# Tuning a nanobody against Burkholderia acyl carrier protein

The nanobody studied here covers a patch of helices and loops on Burkholderia acyl carrier protein, where a run of acidic residues lies beside exposed hydrophobic side chains. All structures and binding outcomes below are computed predictions, not laboratory measurements.

Target sequence: MSESLQFKEPIRKRLAELLKDREIGDDDDFFDLGASSLSIVELQVKIEEDLGVTVPTAKLMLAPTLAGWTGLYRAAAVAATAVEK

Starting nanobody: EVQLLESGGGEVQPGGSLRLSCAASGFTLSSQWASWYRQAPGKQREWVSTISTDGETAYAESVKGRFTISRDNAKNTLYLQMSSLRAEDTAVYYCATWPVIEVGGILLPLDRYWGQGTLVTVKP

The predicted pose of the binder on its target:
Amino acid sequence: MSESLQFKEPIRKRLAELLKDREIGDDDDFFDLGASSLSIVELQVKIEEDLGVTVPTAKLMLAPTLAGWTGLYRAAAVAATAVEK
Amino acid sequence: EVQLLESGGGEVQPGGSLRLSCAASGFTLSSQWASWYRQAPGKQREWVSTISTDGETAYAESVKGRFTISRDNAKNTLYLQMSSLRAEDTAVYYCATWPVIEVGGILLPLDRYWGQGTLVTVKP
Repeated sequence: MSESLQFKEPIRKRLAELLKDREIGDDDDFFDLGASSLSIVELQVKIEEDLGVTVPTAKLMLAPTLAGWTGLYRAAAVAATAVEK
Repeated sequence: EVQLLESGGGEVQPGGSLRLSCAASGFTLSSQWASWYRQAPGKQREWVSTISTDGETAYAESVKGRFTISRDNAKNTLYLQMSSLRAEDTAVYYCATWPVIEVGGILLPLDRYWGQGTLVTVKP
């Protein structure tokens, strides 16, 4: 299983719950899929509970795609490990 | 009246460059987030780049290192500098603006306002 799938699939699962099982491509904009800013914040809370890492909300809103969020959460996980050292 | 007017599209050879402009009227562009999107024939619209009110930028992976978003506040205009253009960059390019509100110390973008689009064609 690739590292991308370790972060992407939890994000995809929560996004599918929010958007009621719509097809979600890696580069589909969440707002084009019908999400609101408030629903995206709710999504963020659930994803961060699932993954145990956090990303600032403003960064998530700047890159509002599955691929964008996957990259941001992966980077946050690497940074969290570095701080522990 | 709020308006967004894109310009600068046209035909270009592979490897070439273009600068797109999006002139805003009826509001102050720097008080909102602004984005470029593109839509190729027969495909879904895809996000290209966003610039925040603080000037922070984000890019889709497909355009990183080739495209640069910027804003000229004195001219109330958003730009997309495109370089190293490829055939897959052919699309109608749209600018969009994002009004934002502050909730609990967090800036949240609202619904987008859209321009009419400008066509970019990269010759095969």

In the starting model, the nanobody's Y37, R45 and R112 meet the acidic stretch at target D29 and D32. Its W33, W47 and T50 cover the surface around target M61, L62 and A63. Each design adds a mutation to the baseline, meaning the best design so far, and replaces it only by coming out ahead.

## E56M

Binder E56, in CDR2, forms a salt bridge with target K59. What happens when uncharged methionine replaces it?

Predicted affinity is about the same, so the baseline stays. M56 rests against target L62, and this nonpolar contact may offset the lost charge pair.

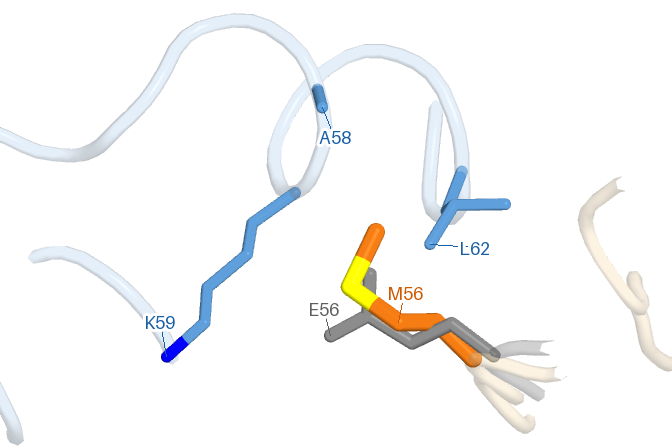
E56M beside target A58, K59 and L62, with the old side chain gray, the new one orange and target residues blue. Only one of the repeated predictions is pictured each time, with dashes for its possible hydrogen bonds; the text goes by what most predictions agree on, which may be fewer bonds.

## T50F

T50, also in CDR2, sits against target L62. Does phenylalanine suit this hydrophobic neighbor?

The mutant is a poorer predicted binder, with no reliable placement on the target. The ring probably needs more room than the site offers.

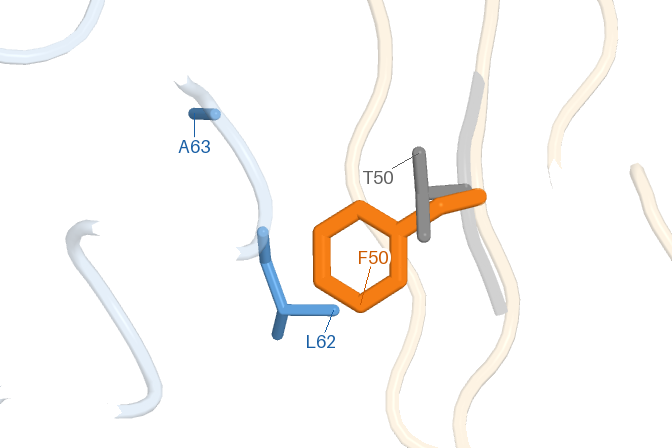
T50F overlaid on the baseline pose, with target L62 and A63.

## R112S

R112, in CDR3, forms salt bridges with target D29 and D32 and lies against F31. Can a small, polar serine stand in?

The mutation is predicted to be damaging, and the binding mode becomes uncertain. Serine likely lacks both the charge and the reach to engage the aspartates.

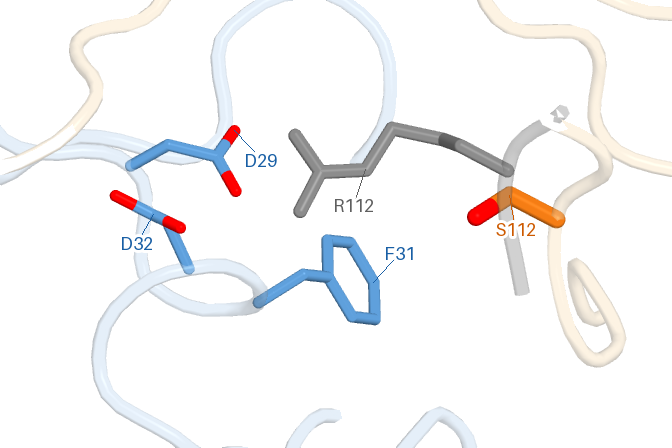
R112S with target D29, F31 and D32.

## R112H

Histidine offers a ring and nitrogens that can form hydrogen bonds. Can it take over binder R112's contacts with target D29, F31 and D32?

Predicted affinity is lower, and no dependable complex emerges. Histidine is mostly uncharged at neutral pH, which may make it a weak partner for this acidic patch.

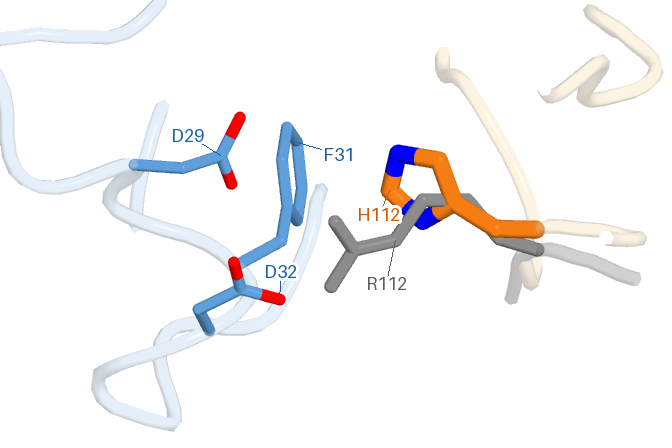
R112H with target D29, F31 and D32.

## I106T

I106, in CDR3, leans on target T57. How does a smaller, more polar threonine fare?

The mutation is predicted to be tolerated, without a gain, and is not kept. T106 still meets target T57, suggesting that this contact does not need isoleucine. Binder W47 also picks up a contact with target D29.

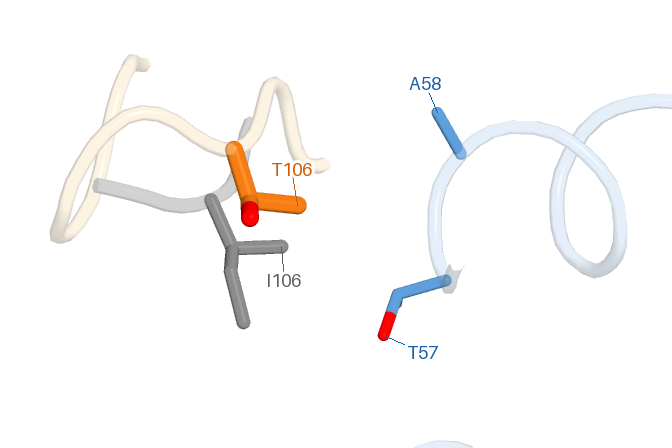
I106T with target T57 and A58.

## R112V

Binder R112 touches target F31 as well as pairing with D29 and D32. Is a purely hydrophobic valine enough?

This design comes out behind in the prediction, with its position unresolved. Valine cannot form salt bridges, and nonpolar character alone seems insufficient here.

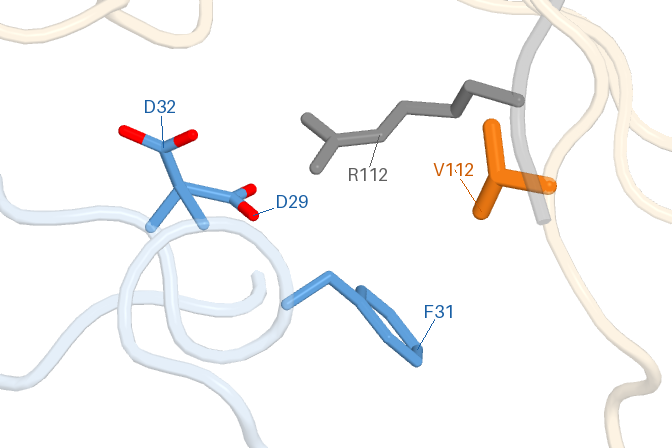
R112V with target D29, F31 and D32.

## S52W

S52, in CDR2, only grazes target L62. What does the much larger surface of tryptophan bring?

It is expected to reduce affinity. The model finds no convincing arrangement, perhaps because the indole crowds the target helix.

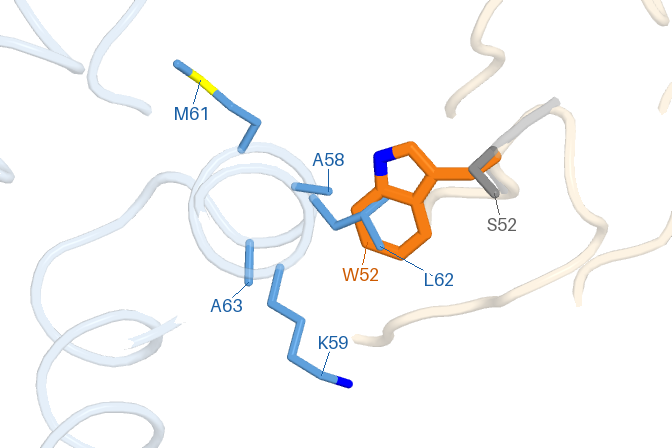
S52W overlaid on the baseline pose, with target A58, K59, M61, L62 and A63.

## P109V

P109, in CDR3, makes a backbone hydrogen bond to target S37 and rests against M61. What follows from putting valine here?

The result is a poorer predicted binder whose contacts cannot be assigned reliably. Valine branches right next to the backbone, which might disturb the local fit.

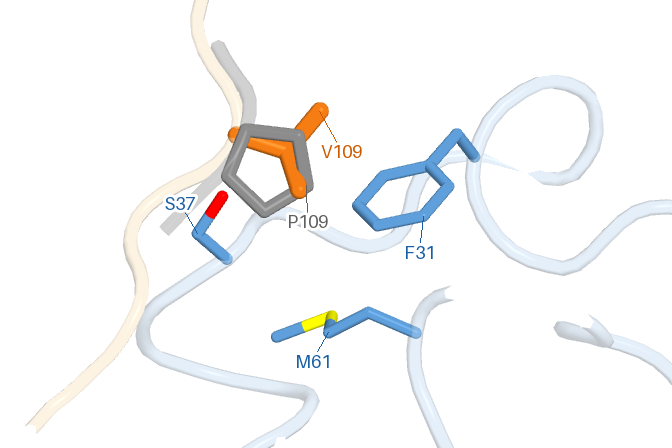
P109V with target F31, S37 and M61.

## L110I

L110, in CDR3, has only marginal contact with target S37. Does switching to its isomer isoleucine matter?

The two designs come out about level in the prediction, and leucine stays. I110 makes no persistent target contact, so this position probably contributes little directly.

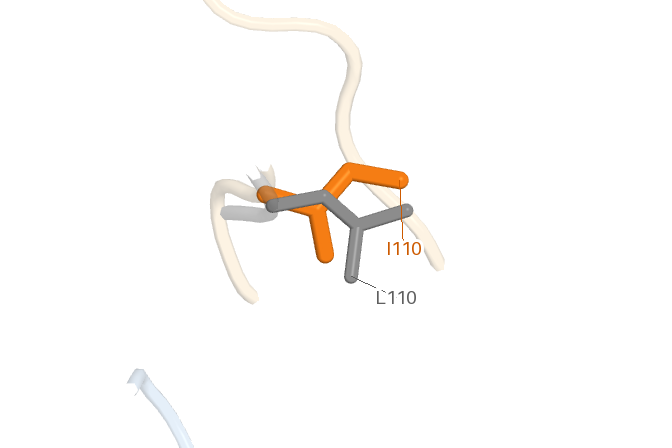
L110I, with no target residue close enough to draw.

## L108Y

L108, in CDR3, brushes target S37, V41, T57 and M61. Can tyrosine make more of these neighbors?

Predicted affinity is lower, and the docking is uncertain. Light contact with several residues may signal a confined space with no room for a rigid ring.

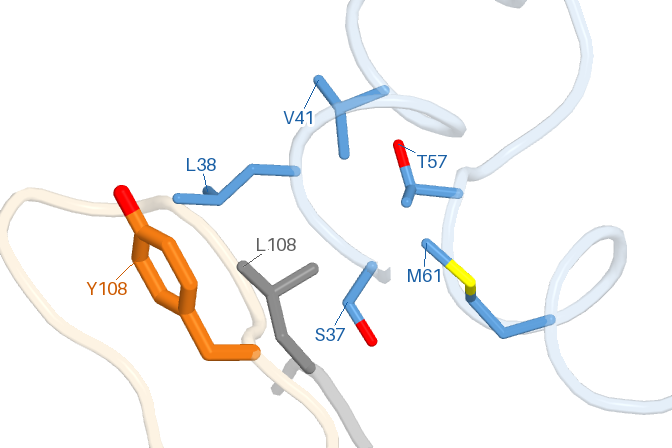
L108Y overlaid on the baseline pose, with target S37, L38, V41, T57 and M61.

## L108W

Tryptophan is larger and more hydrophobic than tyrosine. How does it do where binder L108 skims target S37, V41, T57 and M61?

It too is predicted to be damaging and yields no trustworthy pose. Bulk is the likeliest problem shared by the two aromatics.

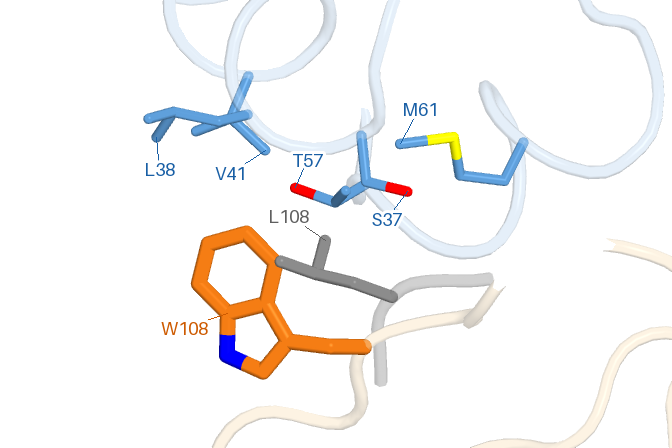
L108W with target S37, L38, V41, T57 and M61.

## I106V

Binder I106 contacts target T57. What is the effect of trimming it by one carbon to valine?

Predicted affinity is essentially unchanged, and the baseline stands. V106 keeps the contact with target T57, as threonine does, so a smaller branched side chain appears sufficient.

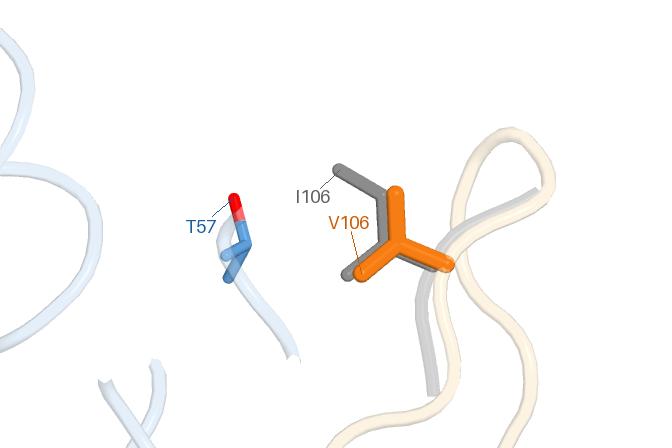
I106V with target T57.

## R112Y

Binder R112 spans target D29, F31 and D32. Can tyrosine serve the same partners with its ring and hydroxyl?

The design falls behind in the prediction and has no well-defined binding mode. Together with serine, histidine and valine, this points to a need for arginine's long reach and positive charge.

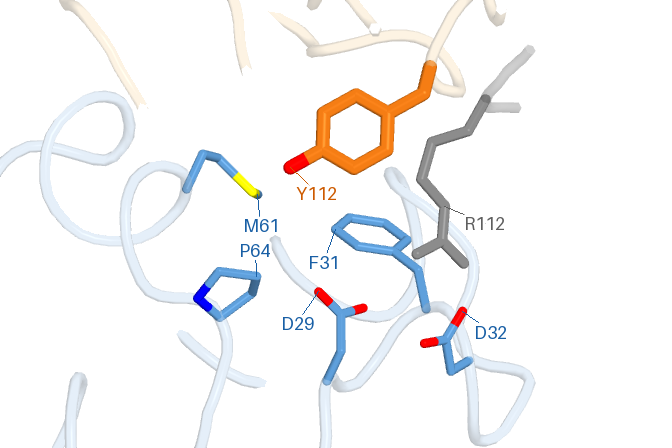
R112Y with target D29, F31, D32, M61 and P64.

## W98R

W98, in CDR3, lies against target F31. What happens when arginine replaces the binder's half of this aromatic pair?

Predicted affinity is higher, and W98R enters the baseline. R98 still contacts target F31. Its positive charge may suit the aromatic ring and the acidic surroundings, although no new salt bridge appears.

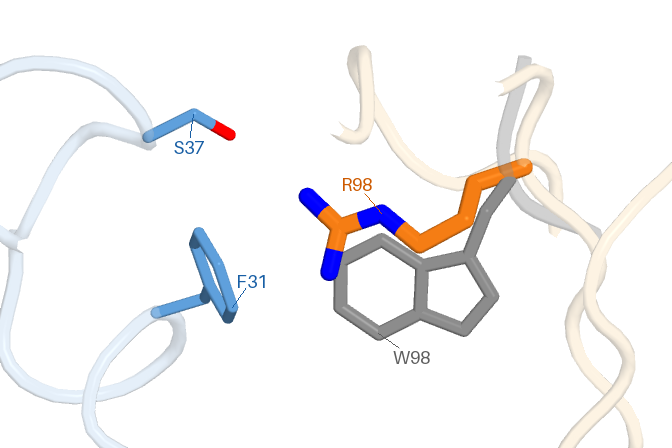
W98R with target F31 and S37.

## P99E

Next to R98 in CDR3, P99 has no lasting contact with the target. Does glutamate make a difference here?

The design comes out ahead in the prediction, so the baseline now carries W98R and P99E. E99 has no stable target contact either, while framework E46 gains one with target D27. That contact between like charges does not explain the improvement; a change in loop shape or flexibility is one possibility.

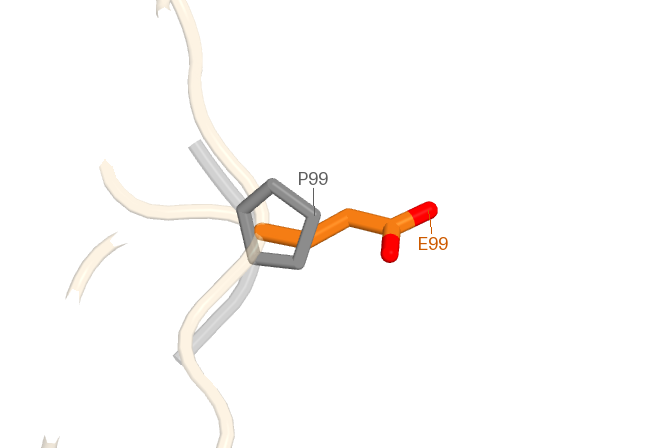
P99E, with no target residue near enough to show.

## E56Y

In this baseline, binder E56 forms a salt bridge with target K59 and also touches L62. How does tyrosine compare?

The mutation is expected to reduce affinity and is dropped. Y56 lies against target K59 and L62 without the salt bridge, and L62 gains contact with binder S52 while losing binder A58. Since methionine is tolerated in the earlier baseline, the ring's effect on local packing seems a likelier cause than charge loss alone.

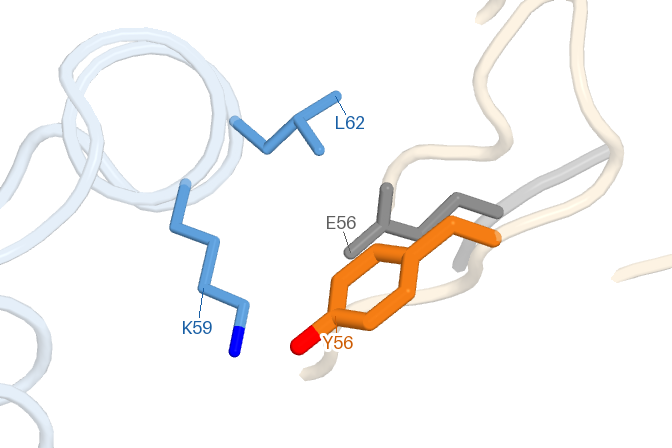
E56Y with target K59 and L62.

## P109F

Binder P109 still makes its backbone hydrogen bond to target S37 and touches M61. What does phenylalanine do in its place?

It gives a better predicted binder, which becomes the baseline. F109 retains both interactions. Binder W33 gains contact with target A58, while binder I106 and L108 lose contacts with target V41 and S37, respectively.

The ring may fit well against methionine without valine's branching next to the backbone. However, the valine design lacks W98R and P99E, so the surrounding loop could matter too.

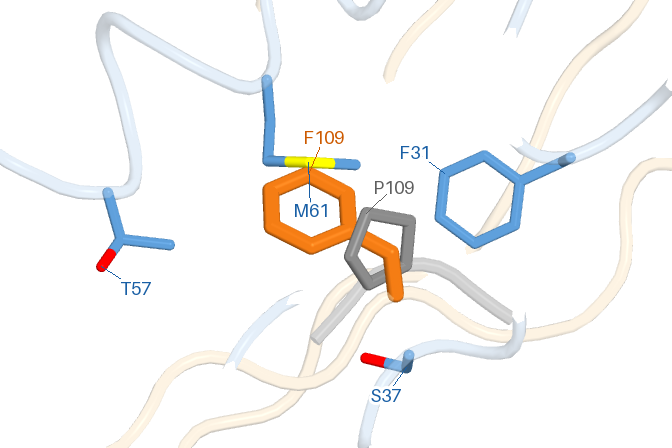
P109F with target F31, S37, T57 and M61.

## W98R, P99E and P109F together

The best design overall carries these three CDR3 mutations. Its predicted affinity is far higher than the starting nanobody's, although confidence in the modelled interface is only moderate.

Final nanobody: EVQLLESGGGEVQPGGSLRLSCAASGFTLSSQWASWYRQAPGKQREWVSTISTDGETAYAESVKGRFTISRDNAKNTLYLQMSSLRAEDTAVYYCATREVIEVGGILLFLDRYWGQGTLVTVKP

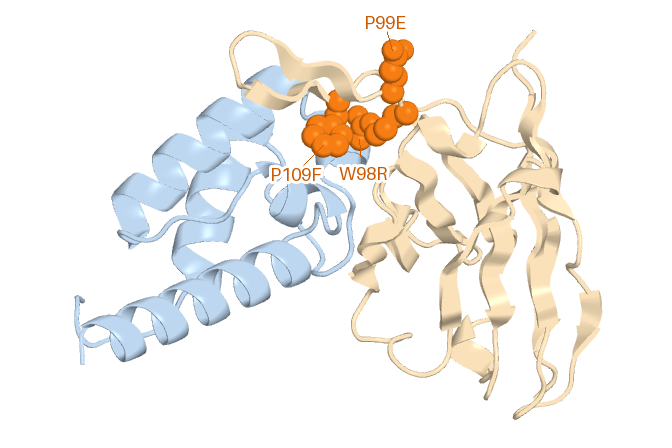
The final complex, with the target pale blue, the binder pale orange and the side chains from W98R, P99E and P109F as orange spheres.

## What this target wants from a binder

At the acidic patch, the predictions favor long, positively charged side chains and hydrogen bond donors. Binder R112 pairs with target D29 and D32, supported by binder R45 and Y37. Against neighboring target F31, arginine is preferred to tryptophan at binder position 98.

The hydrophobic patch calls for closely fitted nonpolar surface. Binder W33 and F109 meet target M61, with F109 keeping a backbone hydrogen bond to target S37. Binder W33, T50, E56 and A58 surround target L62, and binder W47 covers target A63 and T65. Away from direct contact, glutamate is favored over proline at binder position 99.

The predictions allow some freedom in the binder: methionine at 56, threonine or valine at 106, and isoleucine at 110. They argue against replacing R112, placing valine at 109, or adding bulky aromatics at 50, 52, 56 or 108.